# Questions to Put to a Binding Interface

The target is the ribosomal protein L7/L12 C-terminal domain-containing protein from Micromonosporaceae, and the sequence shown may be one domain of it.

Target sequence: MTLRKPELPAGAHRDLSLALHELHRKAGWPSVRDLERAINVDLVRRTRIYDAFTSPRLPAWGVLSVLVPELASRVPQMDADEQVNRFHQLWDMAAQAEDARTPAWSVVLTDAGGRKIPLVVLIRSVTGAGLAEVTEMLVHCPATLAAGLTQEGAERLVSRIEALGALAEAREGER

Starting binder, the first reference: NPGRLMTREEYEANMRGFLALRREMREKGTAKAYRDFLALVRTVKEWFPANPEFLEDARRRMQ

Backbone model:
């Protein structure tokens, strides 16, 4: 039974996926069942092996770290340690690219409103920024008050700012 | 809205916050805390339109 390649955009993850399928071909197309049996690791069962070849999600390194040497062992004169190092580098690049696509959130103050001093107190408490720094943020609207937040954290801060009668927006990092 | 007139409710919220920041400065007692608070005082003058009633009340409460 043929393992279907995932549809991936050009990039590091696709490079990893194509390299893994090429190694599978060179290894003689072993079945997922044969691989599961040979690897014999409780945490690496058929589903995780199947997903490493077919899922559009990046496989865990723990899975590749046992799958790659098993595949390499089936290829005449292939150095398994060399292939593990090669796939580790491919995986690191894919993981870094996936991390770079994860947006961080920021909060931008657009109108400080009429309760400016309570707003200064709030922003200091949330961000740890100094009194003078926060005061300058309010003078220069629109101003980024905080960055690198989770979406939930940014939305909570906006709600607290709006409760003071000010206006703010949560913005995704790459808009 | 720098030119918008402050309501009484807004004045009270700002004044409570200002007095809390002054208490913080006094409790820290450092030269930096004092300088930072004075910079706030200068900025605050620009945020509160001249309202004689609020100004007189502020003077009274800051003693």
């Amino acid at each position: 039974m043929t393992l279907r390649k995932p549809e991936l955009p050009a990039g590091a993850h696709r490079d990893l996926s194509l390299a893994l399928h090429e190694l599978h071909r060179k290894a003689g197309w072993p079945s997922v069942r044969d691989l599961e049996r040979a690897i014999n690791v409780d945490l690496v069962r058929r589903t995780r092996i199947y997903d490493a070849f077919t899922s559009p999600r990046l496989p865990a390194w723990g899975v590749l770290s046992v799958l790659v040497p098993e595949l390499a062992s089936r290829v005449p004169q292939m150095d398994a340690d060399e292939q593990v190092n090669r796939f580790h580098q491919l995986w690191d690049m894919a993981a870094q690219a996936e991390d770079a696509r994860t947006p961080a959130w920021s909060v931008v103050l657009t109108d400080a409103g009429g309760r400016k001093i309570p707003l200064v107190v709030l922003i200091r408490s949330v961000t740890g920024a100094g009194l003078a720094e926060v005061t300058e943020m309010l003078v220069h609207c629109p101003a980024t008050l905080a960055a690198g937040l989770t979406q939930e954290g940014a939305e909570r801060l906006v709600s607290r700012i709006e409760a003071l009668g000010a206006l703010a927006e949560a913005r995704e990092g790459e808009r | 809205n720098p030119g918008r007139l402050m309501t009484r409710e807004e004045y009270e919220a700002n004044m409570r916050g200002f007095l809390a920041l002054r208490r913080e400065m006094r409790e820290k007692g450092t030269a930096k805390a004092y300088r930072d608070f004075l910079a706030l005082v200068r900025t605050v003058k620009e945020w509160f339109p001249a309202n004689p009633e609020f100004l007189e009340d502020a003077r009274r409460r800051m003693q």

All the poses and all the changes in binding described here are computed by a model; none has been measured in a laboratory.

## Helix 1, beside Val121

What happens if a small, neutral residue in the middle of the binder's helix 1 becomes a longer, acidic one? The swap is Ala20→Glu.

Prediction: the mutant is expected to be tolerated, with affinity about level, so the reference stays as it is. Ala20 has no steady contact with the target, and Glu20 does little more than graze the target's Val121. An acid has little to offer a greasy valine, which probably explains why the new contact brings no benefit.

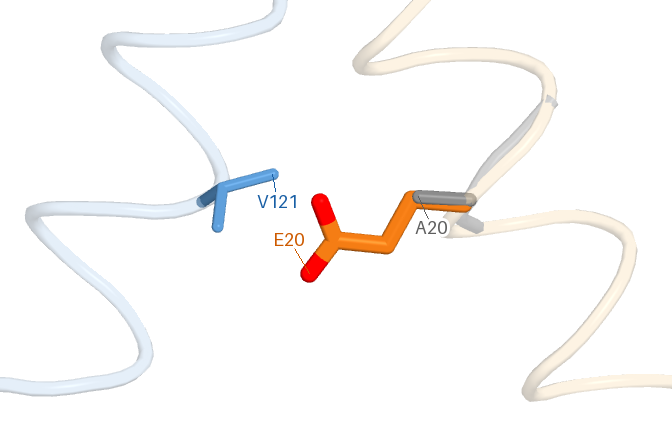
Close-up of Ala20→Glu near the target's Val121, with the old side chain in gray, the new one in orange and the target in blue. Dashes in these pictures mark polar contacts in a single prediction; only those that persist from model to model count as bonds in the text.

## Helix 2, facing Leu131 and Leu138

Now move to helix 2. Can a small polar side chain stand in for a greasy one at position 40? The swap is Leu40→Ser.

Prediction: this swap is predicted to be severely damaging, and the reference keeps its leucine. Leu40 rests against the target's Leu131, whereas Ser40 makes no steady contact at all. The likely reason is lost hydrophobic contact, since serine is both smaller and more polar than leucine.

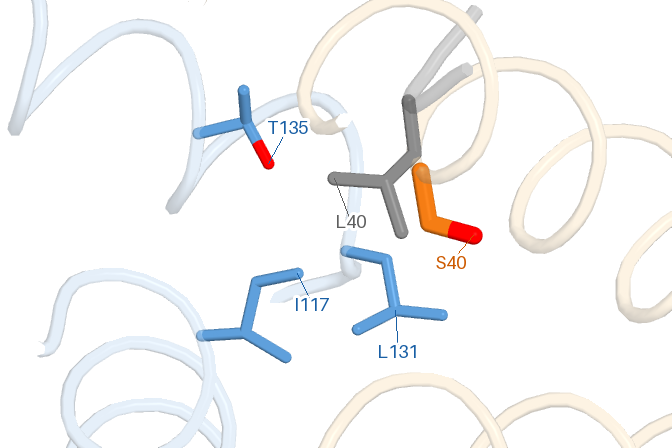
Close-up of Leu40→Ser, with the target's Ile117, Leu131 and Thr135.

Further along the same helix sits a tryptophan. What if that broad aromatic residue gives way to a short acid, Trp47→Asp?

Prediction: predicted affinity falls, plainly though not drastically, and the swap is not carried forward. Trp47 lies across the target's Lys116, Ile117, Thr135 and Leu138. Asp47 instead forms a salt bridge with Lys116, and its side chain hydrogen-bonds to that residue's backbone. The whole pose shifts as well: the binder's Asn14 loses a hydrogen bond to the backbone of Gly114, and Ala13 loses its contact with Arg115. Here is the lesson to weigh: a new salt bridge does not guarantee a gain. A small charged group probably cannot replace the hydrophobic surface that tryptophan lays over Ile117 and Leu138.

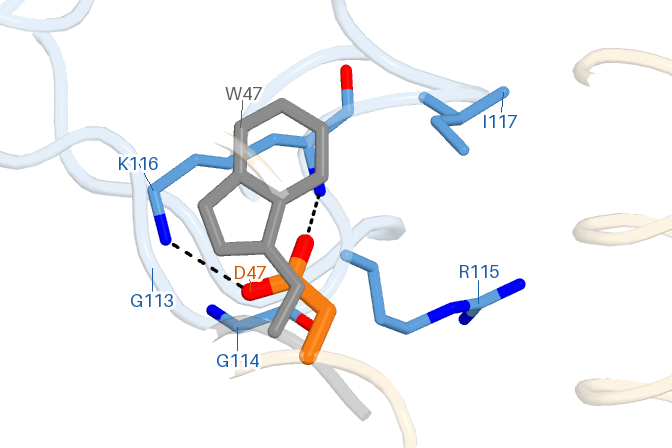
Close-up of Trp47→Asp, the old binder laid onto the new pose, with the target's Gly113, Gly114, Arg115, Lys116 and Ile117.

## Helix 1, from Ile117 to Arg124

Back on helix 1, does one added hydroxyl matter on an aromatic ring? The swap is Phe18→Tyr.

Prediction: the mutant is predicted to be tolerated, and the reference is unchanged. Both Phe18 and Tyr18 touch the target's Ile117 only lightly. The binder's Phe48 also comes to rest on Ile117 in the mutant, without any clear benefit. Tyrosine keeps the aromatic ring, which may be why so little changes.

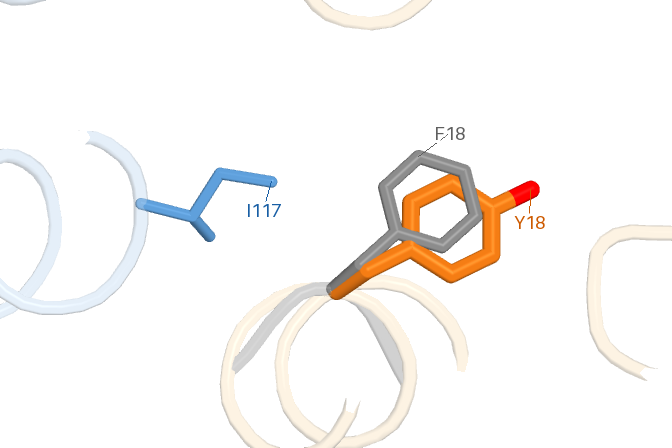
Close-up of Phe18→Tyr beside the target's Ile117.

And what if one positive side chain replaces another near the far end of this helix? The swap is Lys28→Arg.

Prediction: no real shift in affinity is expected, and lysine stays in the reference. Lys28 sits close to the target's Arg124, positive beside positive, and Arg28 does the same. The swap preserves the charge, so the unfavorable pairing is probably preserved too. It leaves open what a neutral or acidic residue would do here.

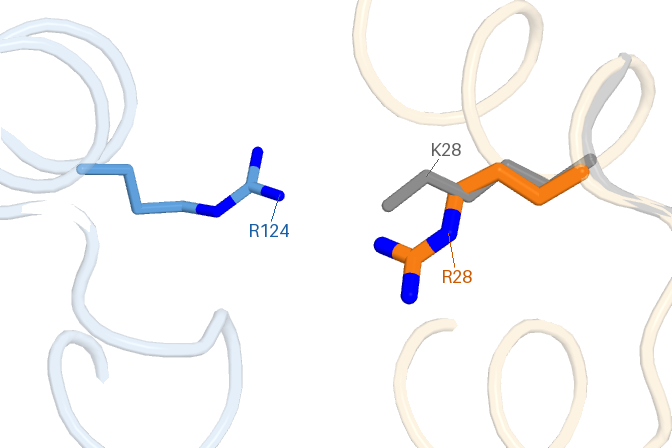
Close-up of Lys28→Arg near the target's Arg124.

Glycine is the smallest residue there is. What if the one at position 17 acquires a long, charged side chain, Gly17→Lys?

Prediction: the swap is expected to reduce affinity sharply, and glycine remains. In the reference, Gly17 just meets the target's Ile117. For the mutant, the model offers no placement it can stand behind, so its contacts cannot be read. Size is a reasonable suspect, because lysine brings bulk and charge to a spot where glycine brings neither.

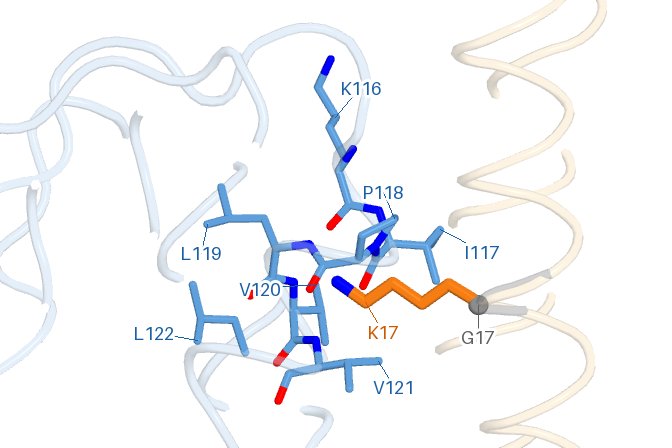
Close-up of Gly17→Lys, the variant laid onto the earlier design's pose, with the target's Lys116 to Leu122.

## Helix 1, at Gly114 and Arg115

Near the start of helix 1, position 10 faces a glycine and an arginine. Does a shorter, neutral side chain suffice there? The swap is Glu10→Thr.

Prediction: the mutant is predicted to destabilize the complex, a plain loss, and the reference keeps its glutamate. Glu10 rests on both Gly114 and Arg115 of the target, while Thr10 keeps only the contact with Arg115. Threonine's shorter reach may account for the loss.

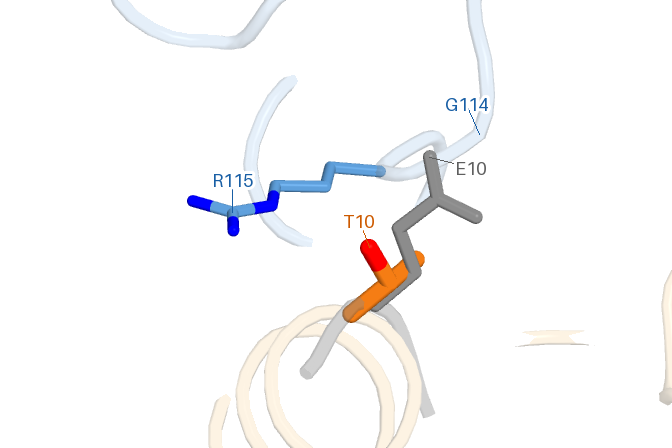
Close-up of Glu10→Thr, with the target's Gly114 and Arg115.

Was it the missing negative charge, then? The same position offers a test, with a neutral side chain of a different kind: Glu10→Asn.

Prediction: this one is predicted to be tolerated, about equal to the reference, which does not change. Asn10 stays against both Gly114 and Arg115 and adds a hydrogen bond to Arg115. Since asparagine is neutral too, charge alone is unlikely to explain the threonine result. Keeping both contacts looks more important.

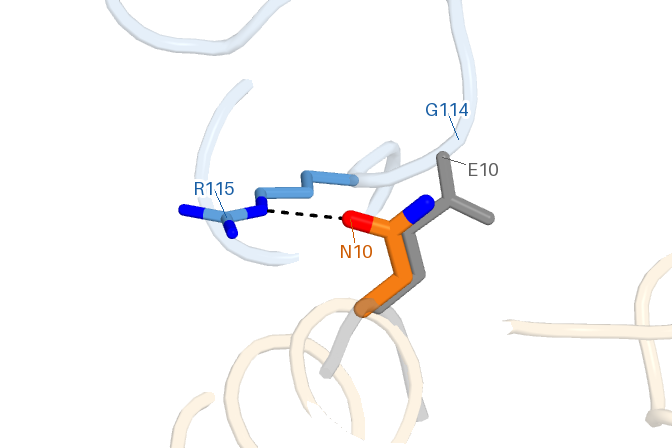
Close-up of Glu10→Asn, with the target's Gly114 and Arg115.

## The greasy pair, positions 21 and 40

If a hydrophobic side chain suits a hydrophobic site, does a bigger one suit it better? Try helix 1 first, with Leu21→Phe.

Prediction: predicted affinity falls steeply, and leucine keeps its place. The contact list alone would not have warned us. Leu21 rests on the target's Val121; Phe21 does so too and also reaches Arg124, while the binder's Phe18 settles on Ile117. One change is unwelcome, as the binder's Lys32 comes near Arg124, like charge beside like. The larger, rigid ring may simply fit this site poorly, but the contacts do not settle the matter.

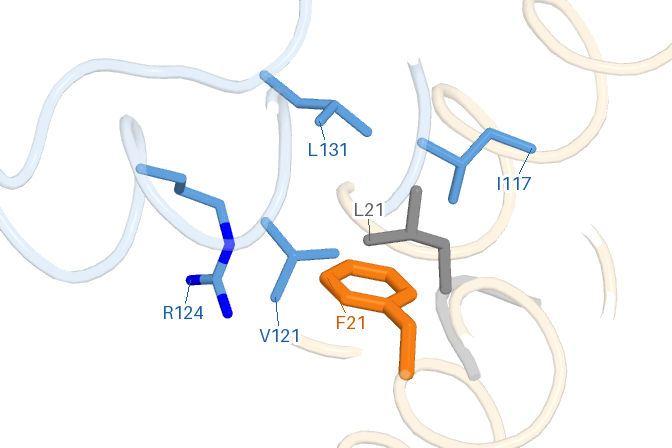
Close-up of Leu21→Phe, with the target's Ile117, Val121, Arg124 and Leu131.

Now put the same question to helix 2. What does the extra size do in Leu40→Phe?

Prediction: the swap is predicted to be advantageous, a plain gain, and the mutant becomes the new reference, with Phe40 carried forward. Leu40 meets only Leu131, whereas Phe40 rests against both Ile117 and Leu131 of the target. The binder's Phe48 also gains contact with Ile117. A larger aromatic side chain probably covers more of the hydrophobic surface here.

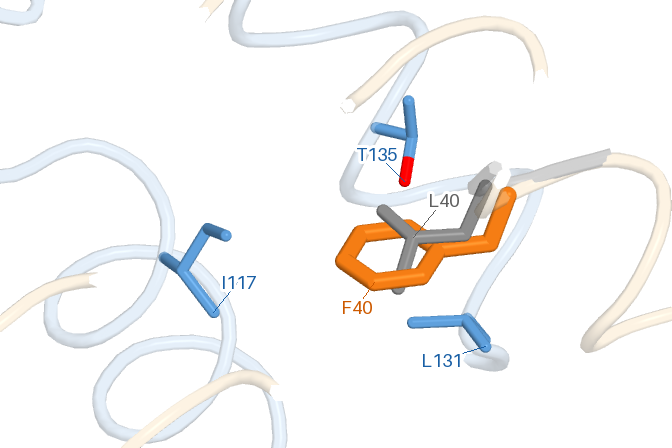
Close-up of Leu40→Phe, with the target's Ile117, Leu131 and Thr135.

## The loop and the start of helix 2

What of a residue that points at nothing on the target? In the loop after helix 1, the swap is Thr30→Asp.

Prediction: affinity is expected to hold steady, and the reference, now with Phe40, is kept. Neither Thr30 nor Asp30 has a steady contact with the target. Elsewhere, Phe18 gains Ile117 and Phe40 gains Val120, while Leu21 loses Leu131. These small exchanges may roughly cancel out.

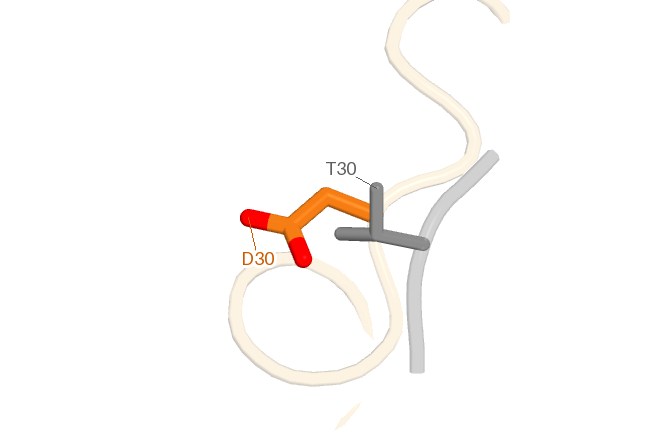
Close-up of Thr30→Asp, where no target residue is close enough to be drawn.

Can a residue at the edge of the interface have its charge reversed? Early in helix 2, the swap is Asp36→Arg.

Prediction: predicted affinity decreases, a plain loss, so aspartate remains in the reference. Asp36 only brushes the target's Leu131, and Arg36 has no steady contact. The binder's Met25 gains Leu131, but Phe40 loses Ile117. That lost hydrophobic contact may contribute, though the contacts give no firm account of why reversing the charge matters.

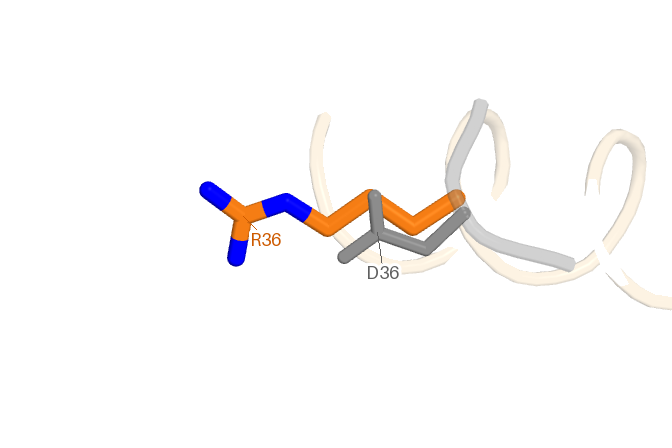
Close-up of Asp36→Arg, where no target residue is close enough to be drawn.

## Helix 3, away from the target

Could a position with no steady contact of its own still affect binding? On helix 3, the swap is Pro52→Glu.

Prediction: the mutant is predicted to stabilize the complex, a plain improvement, and it becomes the reference, now carrying both Phe40 and Glu52. Neither Pro52 nor Glu52 has a steady contact with the target. Elsewhere, the binder's Phe18 and Phe54 both come to rest on Ile117, while Trp47 gives that residue up. The effect therefore looks indirect, perhaps through a small resettling of the aromatic side chains, but the contacts do not show how position 52 would cause it.

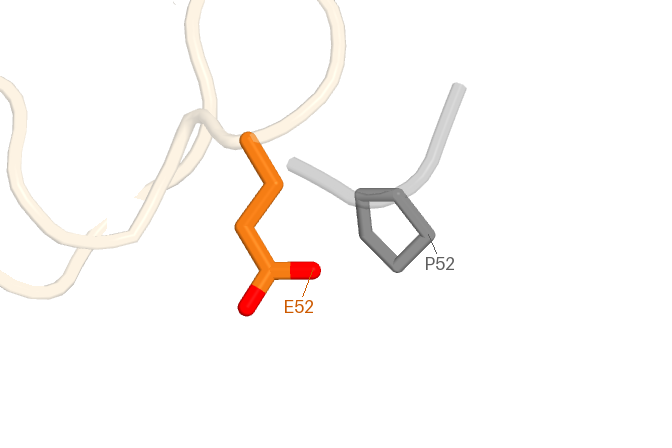
Close-up of Pro52→Glu, the old binder laid onto the new pose, with no target residue close enough to be drawn.

## Helix 1 again, around Arg115 and Ile117

How much does the length of an acid matter near an arginine? The swap is Glu9→Asp.

Prediction: the swap is predicted to be tolerated, and the reference keeps Glu9. In the current reference, Glu9 makes only slight contact with the target's Arg115, and Asp9 does likewise. Both side chains are acidic, so the character of this marginal contact is probably much the same.

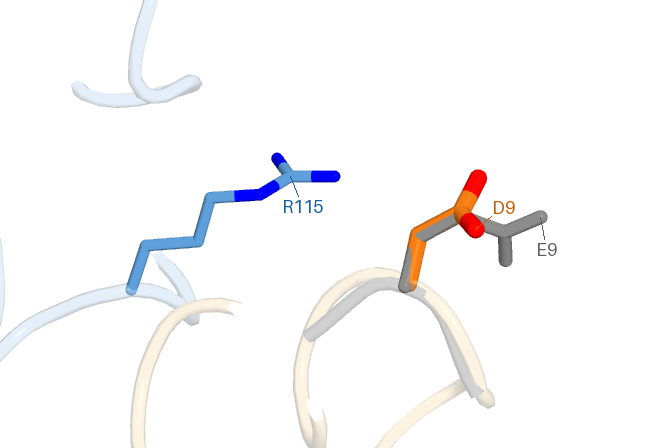
Close-up of Glu9→Asp beside the target's Arg115.

If one arginine is within reach, does another acid help? At position 13, the swap is Ala13→Glu.

Prediction: predicted affinity neither rises nor falls appreciably, and alanine stays. Ala13 already rests against the target's Arg115. Glu13 keeps that contact and adds a salt bridge, yet nothing is gained overall. Opposite charges do attract, but the benefit may be offset by costs that the contacts do not reveal.

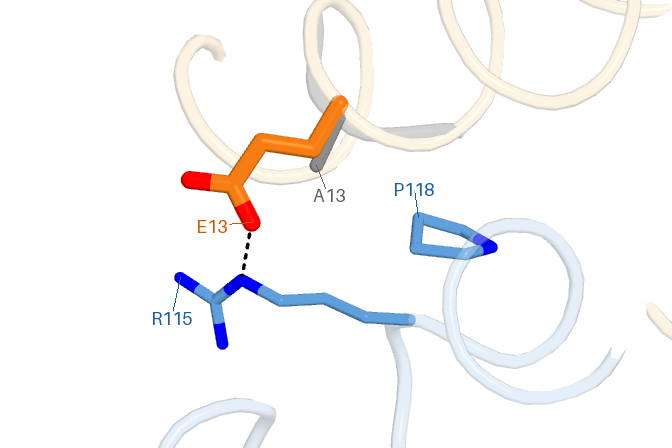
Close-up of Ala13→Glu, with the target's Arg115 and Pro118.

Does the answer for position 18 change now that its ring sits more firmly on the target? The swap is Phe18→Tyr once more, this time in the current reference.

Prediction: the mutant is again expected to be tolerated, and phenylalanine is kept. Phe18 now rests squarely on Ile117, and so does Tyr18. An aromatic ring seems to be what the two have in common here, with the added hydroxyl making little difference.

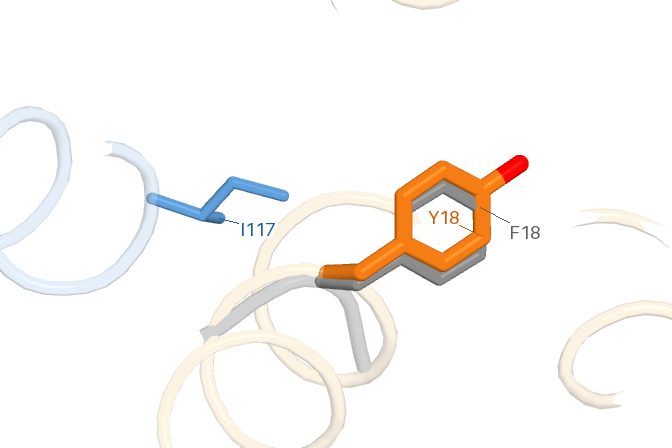
Close-up of Phe18→Tyr in the current reference, beside the target's Ile117.

## Positions 40 and 21, with branched side chains

Is hydrophobic character enough at position 40, or does the ring matter? The swap is Phe40→Ile.

Prediction: this swap is expected to reduce affinity, a plain loss, and Phe40 stays in the reference. Phe40 touches both Ile117 and Leu131 of the target; Ile40 keeps only Leu131. Trp47 picks up contact with Ile117, but that does not make up the difference. The smaller side chain probably covers too little of the hydrophobic surface.

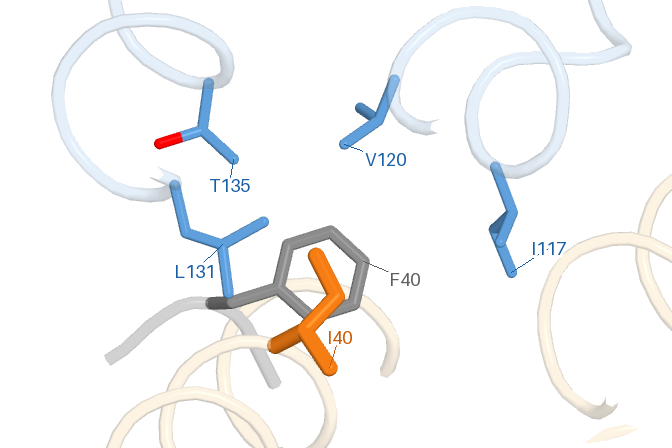
Close-up of Phe40→Ile, with the target's Ile117, Val120, Leu131 and Thr135.

And position 21, where greasy side chains have already been compared? The swap is Leu21→Ile.

Prediction: affinity is predicted to stay about where it is, and leucine remains. Leu21 rests on the target's Val121 and Leu131. Ile21 keeps both and adds Val120, while Met25 gains Leu131. Isoleucine is hydrophobic and similar in size to leucine, which fits the small effect.

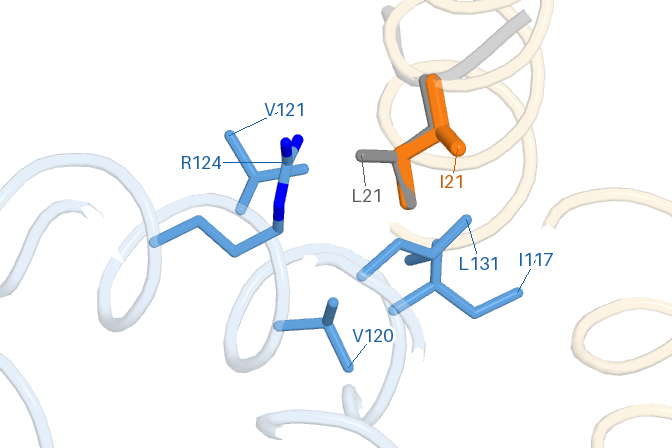
Close-up of Leu21→Ile, with the target's Ile117, Val120, Val121, Arg124 and Leu131.

## Asn14, at the target's backbone

What if a compact polar residue that bonds to the target's backbone becomes a large aromatic one? The swap is Asn14→Tyr, on helix 1.

Prediction: the mutant is predicted to be highly damaging, and the reference keeps Asn14. The asparagine side chain hydrogen-bonds to the backbone of Gly114, Lys116 and Ile117, and it also lies against Arg115 and Ile117. For Tyr14 the model settles on no dependable pose, so no replacement contacts can be claimed. Tyrosine's much greater bulk probably disrupts this compact, polar arrangement.

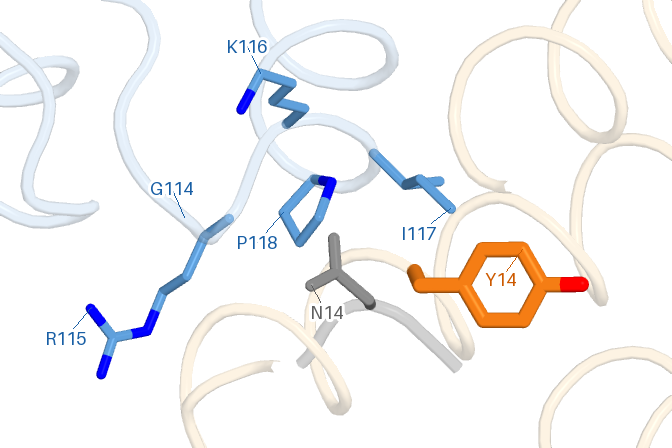
Close-up of Asn14→Tyr, the variant laid onto the earlier design's pose, with the target's Gly114 to Pro118.

## The complex as a whole

The best design overall is the reference carrying Leu40→Phe and Pro52→Glu. Its predicted affinity is far above that of the starting binder, and the model is confident of its interface.

Final design: NPGRLMTREEYEANMRGFLALRREMREKGTAKAYRDFLAFVRTVKEWFPANEEFLEDARRRMQ

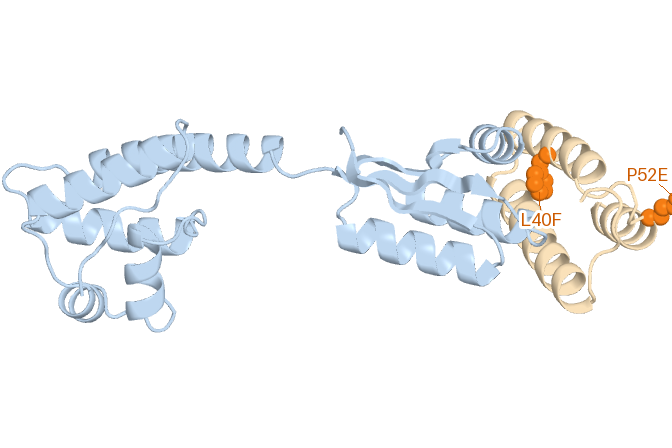
The whole final complex, with the target in pale blue, the binder in pale orange and the side chains that differ from the start shown as orange spheres.

## What this target wants from a binder

The predictions favor a hydrophobic centre with a polar edge. At the centre, the binder faces the target's Ile117, Val121, Leu131 and Leu138. Position 40 favors phenylalanine; leucine is weaker, isoleucine falls short of phenylalanine, and serine does badly. Position 47 favors tryptophan over aspartate, even though the acid finds a salt bridge. Position 18 accepts phenylalanine or tyrosine. Position 21 accepts leucine or isoleucine but not phenylalanine, so larger is not always better.

At the edge, Asn14 holds the target's backbone, and tyrosine is a poor substitute. Position 10 takes glutamate or asparagine, both of which meet Gly114 and Arg115, but threonine does less well. Position 9 accepts either acid, and position 13 takes alanine or glutamate. Gly17 is best left small, at least compared with lysine. Glu24 pairs with Arg124 in the model, but no swap tests it, and the lysine and arginine tried at position 28 both leave like charges together.

Away from the direct contacts, positions 20 and 30 tolerate the acids tried. Position 36 favors aspartate over arginine, and position 52 favors glutamate over proline, for reasons the contacts do not make clear. What the predictions advise against is polar or undersized groups at position 40, bulk at positions 14, 17 and 21, and trusting a new contact or salt bridge to mean tighter binding.